Researcher: A methionine on a strand of the target, a thioredoxin from Bacillota, lies in the middle of the patch this nanobody faces.

The target is: MLKHIENTNEFLEATKGKKALVDFFAVWCGPCNALGPILEKIASEHEGIDIIKVDVDKAPEIAAKYGIQSIPTLILFEDGKAIDMRVGYLPEDSLLRFAKLK

The starting nanobody is: QVQLQESGGGLVQAGESLRLSCAASGGTSSIKLMGWFRQAPGKEREFVASITVRFGGTYAMDFVKGRFTISRDNSKNTLYLQMNSLKPEDTAVYYCAATDTFGNILSEDNYDYWGQGTQVTVSS

Predicted complex (target, then binder):
């Protein structure tokens, strides 16, 4: 499932699950826009992960919580805990490995 | 108990290079993020760069991009900072830091374990 999150309460609820992949992005960010279709594909092909999109312009407080100063930034959550982070674009194969889907 | 020990600091001329090392020992299996901070005389300690243990994702501040490279040897539990094209303003005590959590990676409060620091002095 893929969700857009705009506030801290939604973010906390969305990341409590067994596995979530968070993408910090902005609409003006070229590499972020290239990542979007890949995340949509992963959301459609994999049932064991939630894809959480956070627009840093709409939810700056969430981005500040993790010290996000470069986008895109990916954070992998497992069982409600952030367990890994990656700044920058990843092609699909690397993104699947980052998310522990292959 | 995680312990971190930096080495490789010293006195160099501007434009030269140094490689810092940080050996991690103790109960290191839970560490998820390692990084370097530095503290110049009379200044607050500031974030320099980080690398994640599992995926190896790196992040570095703009003031060192292109000059400093962070890396890690998983087999030796050793973190490195390759510092090229050193400038006098890079003069500082460099600290290795580690944590098992991801919060604000730029904040020293995010890091649970710290080395004692190694001095880098860059003369003009």
């Amino acid at each position: 499932m893929l969700k857009h999150i705009e506030n801290t309460n939604e973010f906390l609820e969305a990341t409590k699950g067994k596995k979530a992949l968070v993408d910090f992005f902005a609409v003006w960010c070229g590499p972020c826009n290239a990542l979007g279709p890949i995340l949509e594909k992963i959301a459609s092909e994999h049932e064991g992960i939630d894809i959480i999109k956070v627009d840093v312009d709409k939810a700056p407080e969430i981005a500040a919580k993790y010290g996000i100063q470069s986008i895109p930034t990916l954070i992998l959550f497992e069982d409600g805990k952030a367990i890994d982070m990656r700044v920058g674009y990843l092609p699909e194969d690397s993104l699947l490995r980052f998310a522990k889907l292959k | 108990q995680v312990q971190l020990q930096e080495s490789g600091g010293g006195l160099v001329q501007a434009g030269e290079s140094l490689r810092l090392s940080c050996a991690a020992s103790g109960g290191t299996s839970s560490i998820k993020l390692m990084g370097w901070f530095r503290q110049a005389p009379g200044k607050e300690r500031e974030f320099v760069a980080s690398i994640t243990v599992r995926f190896g994702g790196t992040y570095a501040m703009d003031f060192v991009k292109g000059r400093f490279t962070i890396s890690r040897d998983n087999s030796k539990n050793t973190l490195y900072l390759q510092m090229n094209s050193l400038k006098p303003e890079d003069t500082a005590v460099y600290y290795c830091a580690a944590t098992d959590t991801f919060g604000n990676i730029l904040s020293e409060d995010n890091y649970d374990y710290w080395g004692q620091g190694t001095q880098v002095t860059v003369s003009s």

How do they meet?

Modeller: Every structure and effect here comes from computational prediction, not measurement. With each chain numbered sequentially, without an antibody scheme, that methionine is Met85. The binder's Thr52, Phe102 and Ile105 rest against it, while its Arg54 forms a salt bridge with target Asp84. CDR3 also reaches the target helix at Lys65 and Tyr66. Each mutant is compared with the baseline, the best design so far.

Researcher: Would Leu33→Arg, in the binder's CDR1, disrupt binding?

Modeller: No, predicted binding looks undisturbed, and the baseline stays. Leucine has no steady contact, whereas arginine hydrogen-bonds to the backbone of target Tyr66. The pose shifts, gaining contacts with target Ala64, Gln69 and Met85 and losing others with Ile83, Asp84 and Phe98, perhaps an even trade.

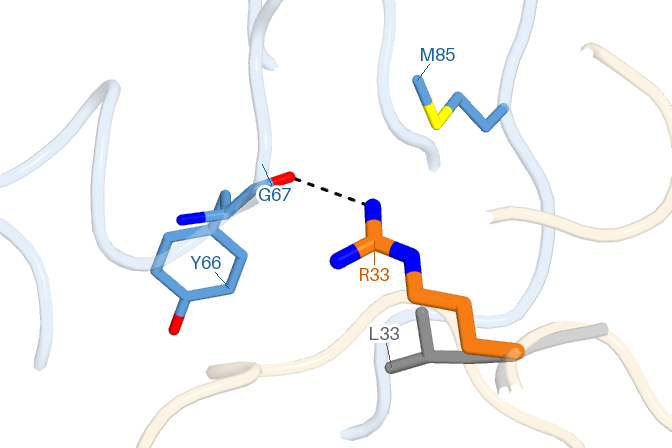
Leu33→Arg with the old binder laid onto the new pose, the old side chain gray, the new one orange, and target Tyr66, Gly67 and Met85 blue. The close-ups each come from a single predicted structure, whose polar contacts are dashed; a bond that most other predictions lack is treated as absent in the text.

Researcher: Is binding stronger or weaker with Phe55→Tyr, in CDR2?

Modeller: Weaker, in the prediction. Either ring lies against target Arg86, Leu90 and Phe98, and the backbone hydrogen bond to Asp84 remains. These contacts don't explain the drop.

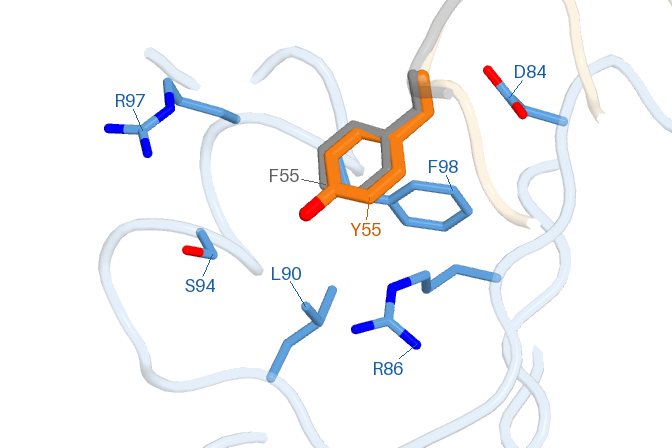
Phe55→Tyr beside target Asp84, Arg86, Leu90 and Phe98.

Researcher: Tag Phe55→Tyr plus Phe102→Tyr: better, worse or tie?

Modeller: Predicted far worse, with no reliable pose. In the baseline, Phe102 in CDR3 covers the target strand from Ala82 to Met85. The added hydroxyls may be hard to accommodate in this orientation.

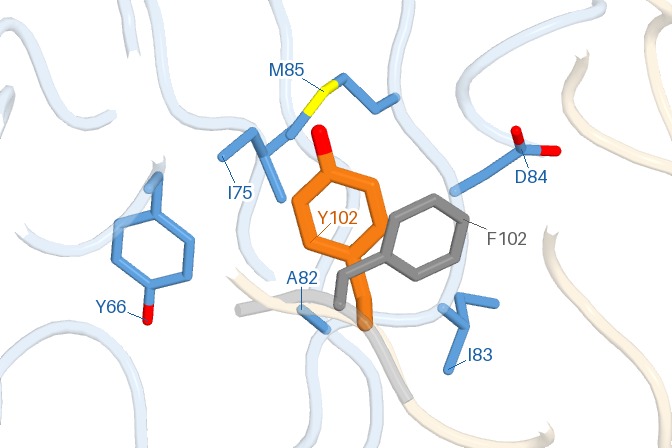
Phe102→Tyr, laid onto the earlier pose, with target Tyr66, Ile75 and Ala82 to Met85.

Researcher: Where does Phe55→Leu with Tyr59→Phe stand against the baseline?

Modeller: Far behind in modelled binding, and its placement is uncertain. Position 55 loses the ring that meets target Leu90 and Phe98, while position 59, also in CDR2, loses its hydroxyl from the ring touching target Val87. Either could matter.

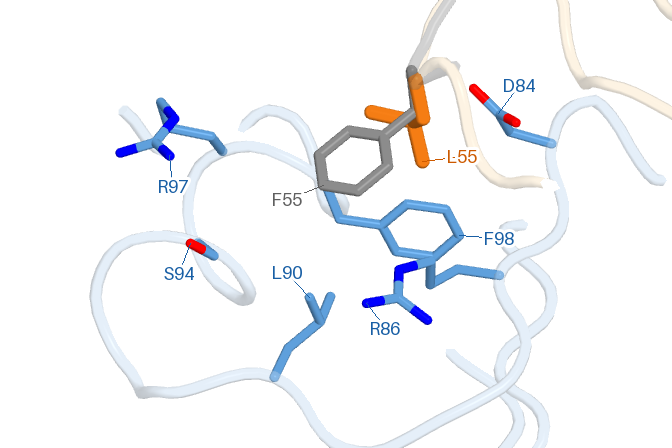
Phe55→Leu, laid onto the earlier pose, near target Arg86, Leu90 and Phe98.

Researcher: Is Phe102→Tyr alone worse than the baseline?

Modeller: Yes, predicted binding is far worse, with no dependable pose. One hydroxyl is enough, possibly because the starting arrangement holds the ring against the target strand without room or a partner for a polar group.

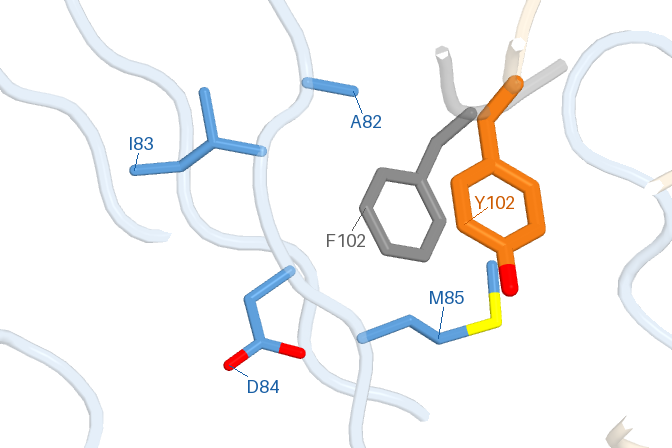
Phe102→Tyr beside target Ala82, Ile83, Asp84 and Met85.

Researcher: Would Phe55→His with Tyr59→Trp disrupt binding?

Modeller: Yes, severely, according to the prediction, and no clear pose emerges. Histidine is more polar than the ring that met target Leu90 and Phe98, and tryptophan adds bulk near Val87. Their effects can't be separated.

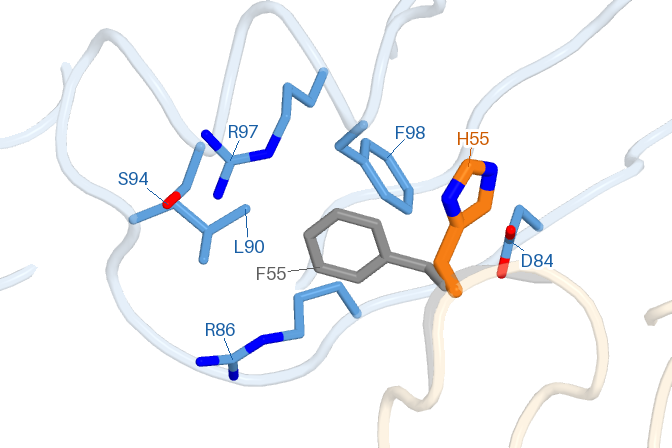
Phe55→His, laid onto the earlier pose, near target Arg86, Leu90 and Phe98.

Researcher: Leu33→Arg together with Phe55→Tyr: stronger or weaker?

Modeller: Predicted stronger, and this becomes the baseline. Arg33 bonds to the backbone of target Tyr66 and the pose shifts, so Tyr55 lies on target Met85 and Val87 instead of Leu90 and Phe98. The binder's Thr58 and Phe102 gain backbone hydrogen bonds to target Gln69 and Ala82, respectively, though the Asp84 salt bridge goes. Neither edit helps alone, which suggests that arginine moves the binder to where tyrosine fits.

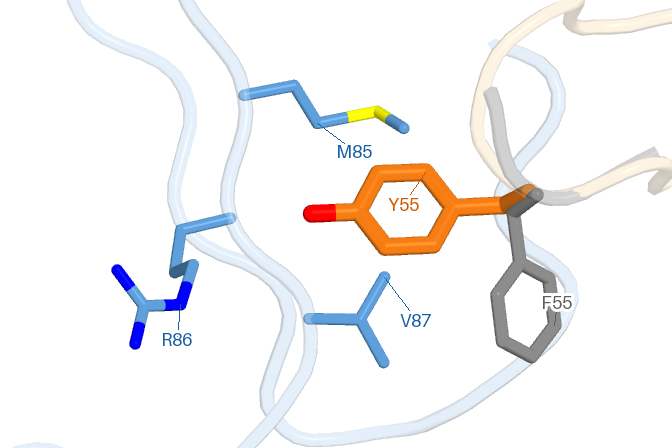
Phe55→Tyr, with the old binder laid onto the new pose, beside target Met85, Arg86 and Val87.

Researcher: Better, worse or tie for Arg54→Gly with Tyr55→Phe?

Modeller: Worse, as computed. Arg54 only grazes target Asp84 and Met85, and glycine makes no lasting contact. Phe55 keeps target Val87 but loses Met85. The missing hydroxyl or a floppier CDR2 could be responsible.

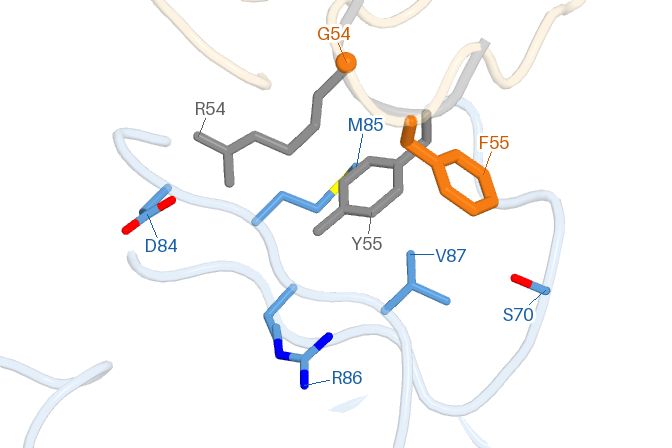
Tyr55→Phe and Arg54→Gly near target Ser70 and Asp84 to Val87.

Researcher: Where does Asn104→Glu, in CDR3, stand?

Modeller: Behind the baseline in predicted binding. Glutamate still touches target Lys65 and adds Tyr66, but no salt bridge appears. Binder Ile105 and Leu106 both lose contact with Lys65, which may be the cost.

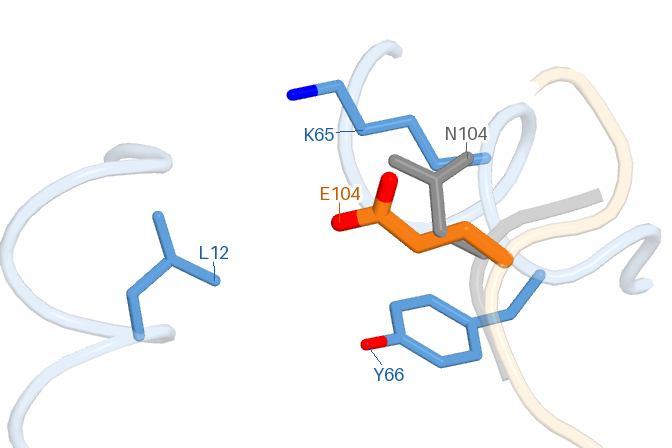
Asn104→Glu with target Leu12, Lys65 and Tyr66.

Researcher: Is the mutant with Phe102→Tyr and Leu106→Tyr worse at binding?

Modeller: No, it's predicted to be better, and both edits carry forward. Tyr102 keeps the backbone bond to target Ala82 and the contacts from Ile83 to Met85. Further along CDR3, Tyr106 covers target Ala64 and Lys65, where leucine reached only Lys65. The broader ring may help, and the shifted pose may explain why Tyr102 is now tolerated, but neither edit is isolated here.

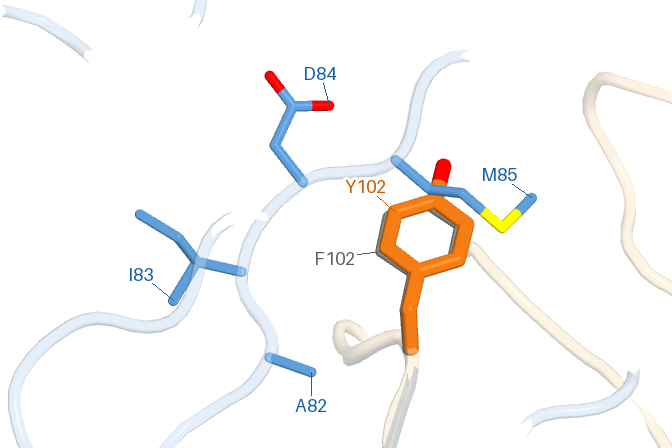
Phe102→Tyr along target Ala82 to Met85.

Researcher: Would Arg33→Phe with Thr58→Ser disrupt binding?

Modeller: Yes, modelled binding falls sharply and the pose becomes uncertain. Phenylalanine cannot replace arginine's hydrogen bond to the backbone of target Tyr66. Serine could keep the backbone bond to target Gln69, but might loosen CDR2.

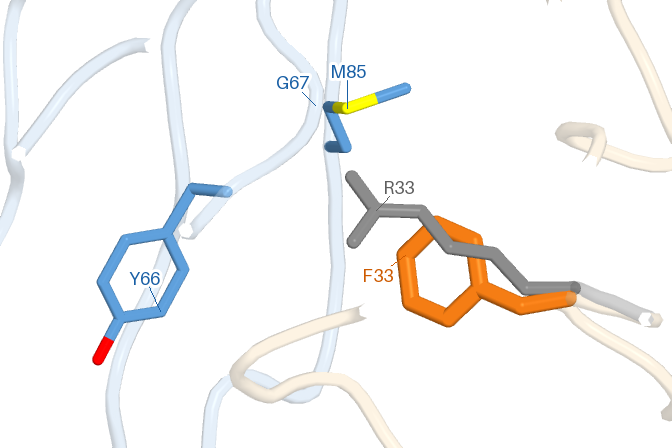
Arg33→Phe, laid onto the earlier pose, near target Tyr66, Gly67 and Met85.

Researcher: Stronger or weaker with Thr101→Ile and Tyr102→Met?

Modeller: Much weaker, the prediction says, with no trustworthy placement. Thr101 only brushes target Ala82, whereas Tyr102 lies across the strand. A flexible methionine may be a poor substitute for that flat ring, though isoleucine could also disturb CDR3.

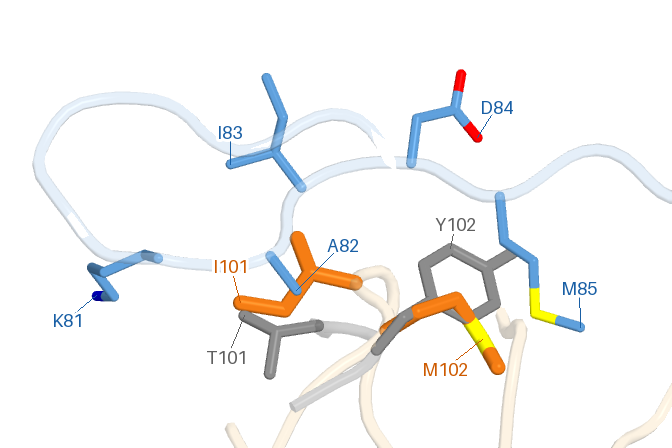
Tyr102→Met and Thr101→Ile beside target Lys81 to Met85.

Researcher: How would you tag Gly103→Glu with Asn104→Lys: better, worse or tie?

Modeller: Far worse, as modelled, and without a settled pose. Gly103 skims target Lys65, Tyr66 and Ala82, where a side chain may not fit. Asn104 touches target Lys65, so a lysine in its place could be repelled.

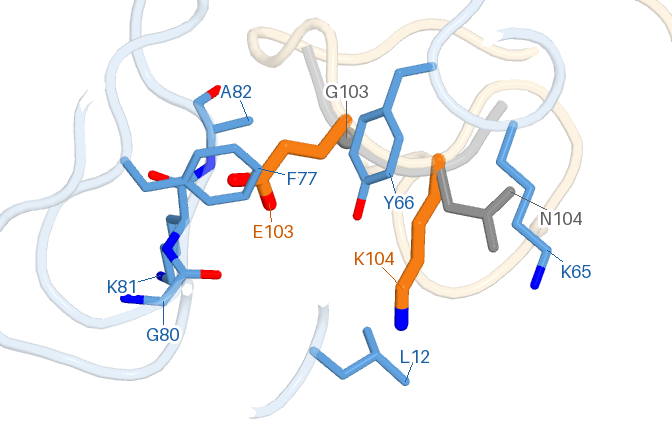
Gly103→Glu and Asn104→Lys, laid onto the earlier pose, near target Lys65, Tyr66 and Ala82.

Researcher: Where does Arg54→Lys fall relative to the baseline?

Modeller: Level in predicted binding, so arginine stays. It sits near the like-charged target Arg86, while lysine just reaches Met85. Neither seems to contribute much.

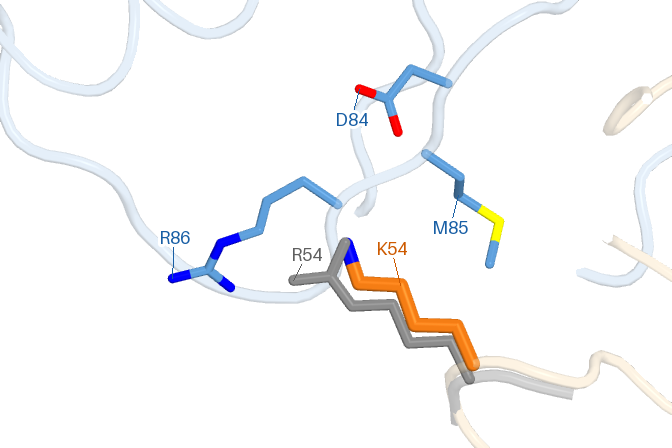
Arg54→Lys with target Asp84, Met85 and Arg86.

Researcher: Is binding worse with Tyr55→Gln and Tyr59→Ile?

Modeller: Yes, it's expected to be worse. In this baseline, Tyr55 lies along target Met85 to Val87 and hydrogen-bonds to the backbone at both ends of that stretch. Glutamine merely rests on Met85. Position 59 moves from target Ala64 to Gly67, and binder Tyr106 also loses Ala64, so either edit may contribute.

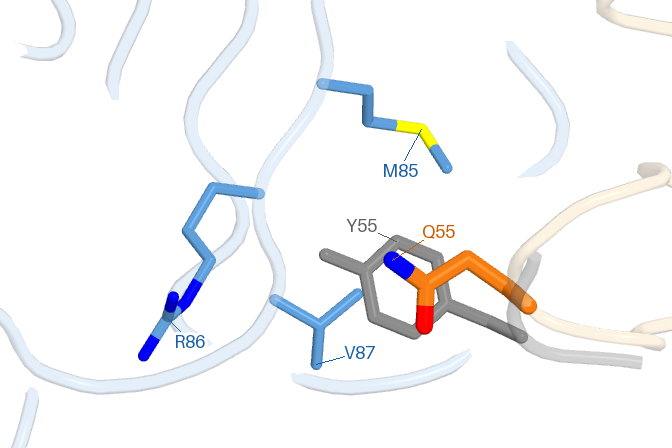
Tyr55→Gln beside target Met85, Arg86 and Val87.

Researcher: Would Tyr59→Thr with Tyr102→Trp disrupt binding?

Modeller: Yes, the predicted loss is large. Thr59 trades target Ala64 for a hydrogen bond to Gln69. Trp102 keeps the backbone bond to target Ala82 but loses Ile83, and binder Tyr55 loses its bonds to the strand. The bulkier ring may push the binder out of alignment, though threonine's part is unknown.

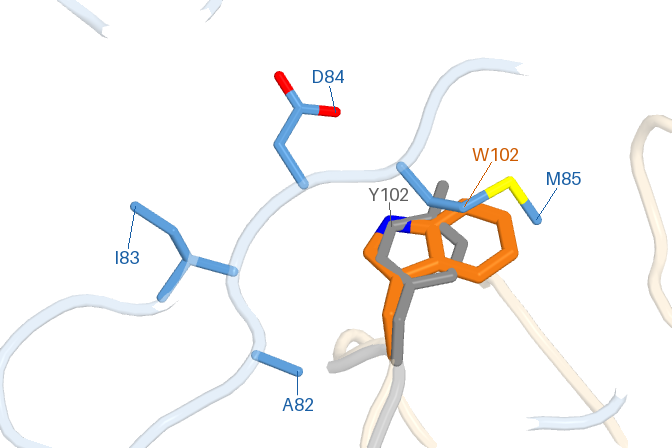
Tyr102→Trp against target Ala82 to Met85.

Researcher: Which word fits Tyr59→Ser, stronger or weaker?

Modeller: Stronger, by prediction, making this the baseline. The ring's contact with target Ala64 gives way to a hydrogen bond with Gln69, which binder Thr58 already holds. A small polar side chain seems to suit this target loop.

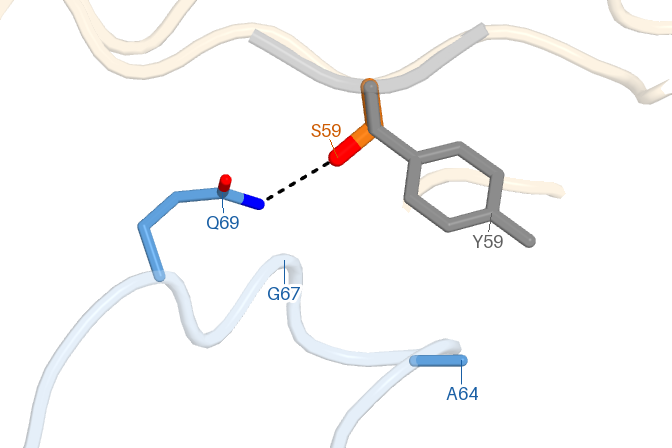
Tyr59→Ser with target Ala64, Gly67 and Gln69.

Researcher: Better, worse or tie for Thr58→Ser with Tyr106→Ser?

Modeller: Computed to be far worse. Neither serine holds a steady contact, so the backbone bond to target Gln69 and the ring's cover of Ala64 and Lys65 both go. Binder Tyr55 also loses its bond to target Val87. Binder Thr52 gains contact with Met85, apparently too little to compensate.

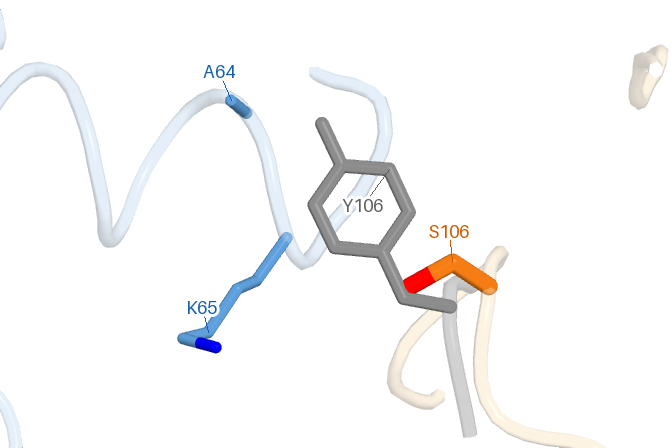
Tyr106→Ser near target Ala64 and Lys65.

Researcher: Where does Arg54→Leu stand?

Modeller: Level with the baseline in the prediction, so it isn't kept. Leucine removes the positive charge near target Arg86 but finds no stable contact, suggesting that any repulsion there matters little.

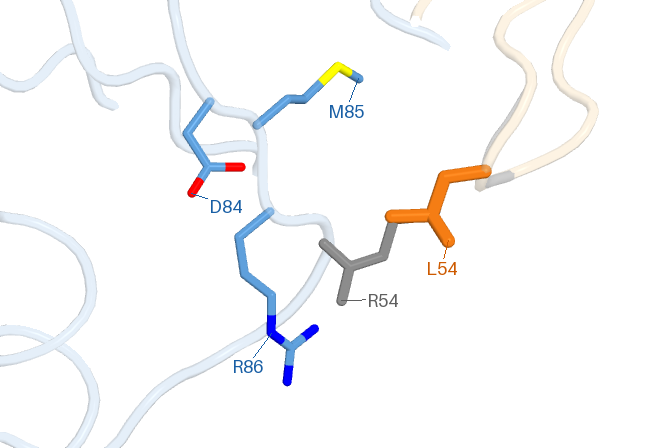
Arg54→Leu beside target Asp84, Met85 and Arg86.

Researcher: Which design is best overall?

Modeller: The one carrying Leu33→Arg, Phe55→Tyr, Tyr59→Ser, Phe102→Tyr and Leu106→Tyr. Its predicted binding is far better than the starting nanobody's, and its interface is modelled with confidence.

Its sequence is: QVQLQESGGGLVQAGESLRLSCAASGGTSSIKRMGWFRQAPGKEREFVASITVRYGGTSAMDFVKGRFTISRDNSKNTLYLQMNSLKPEDTAVYYCAATDTYGNIYSEDNYDYWGQGTQVTVSS

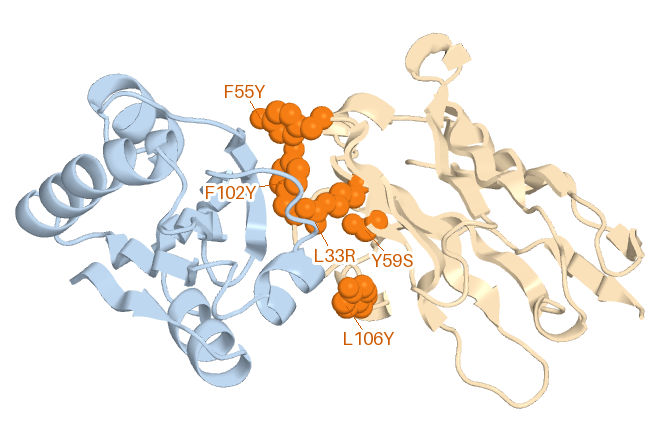
The whole final complex, with the target pale blue, the binder pale orange and the side chains that differ from the start as orange spheres.

Researcher: So what does this target want from a binder?

Modeller: The predictions favor aromatic rings along its Ala82 to Val87 strand, with hydrogen bonds to its backbone. Binder Tyr102 covers Ile83 to Met85 and pairs its backbone with Ala82, while binder Tyr55 engages Val87. Both tyrosines are favored only in the shifted pose seen with binder Arg33, whose long side chain reaches the backbone of target Tyr66. At the target's helix they are joined by binder Tyr106, a broad ring over Ala64 and Lys65, and at its loop by the small, polar binder residues Thr58 and Ser59, which hold Gln69.

Binder position 54 accepts arginine, lysine or leucine. The predictions disfavor glutamate at binder position 104. They also disfavor mutants that remove the ring at 55 or 106, put methionine or tryptophan at 102, or replace Arg33, Thr58 or Gly103, though those warnings rest on paired edits.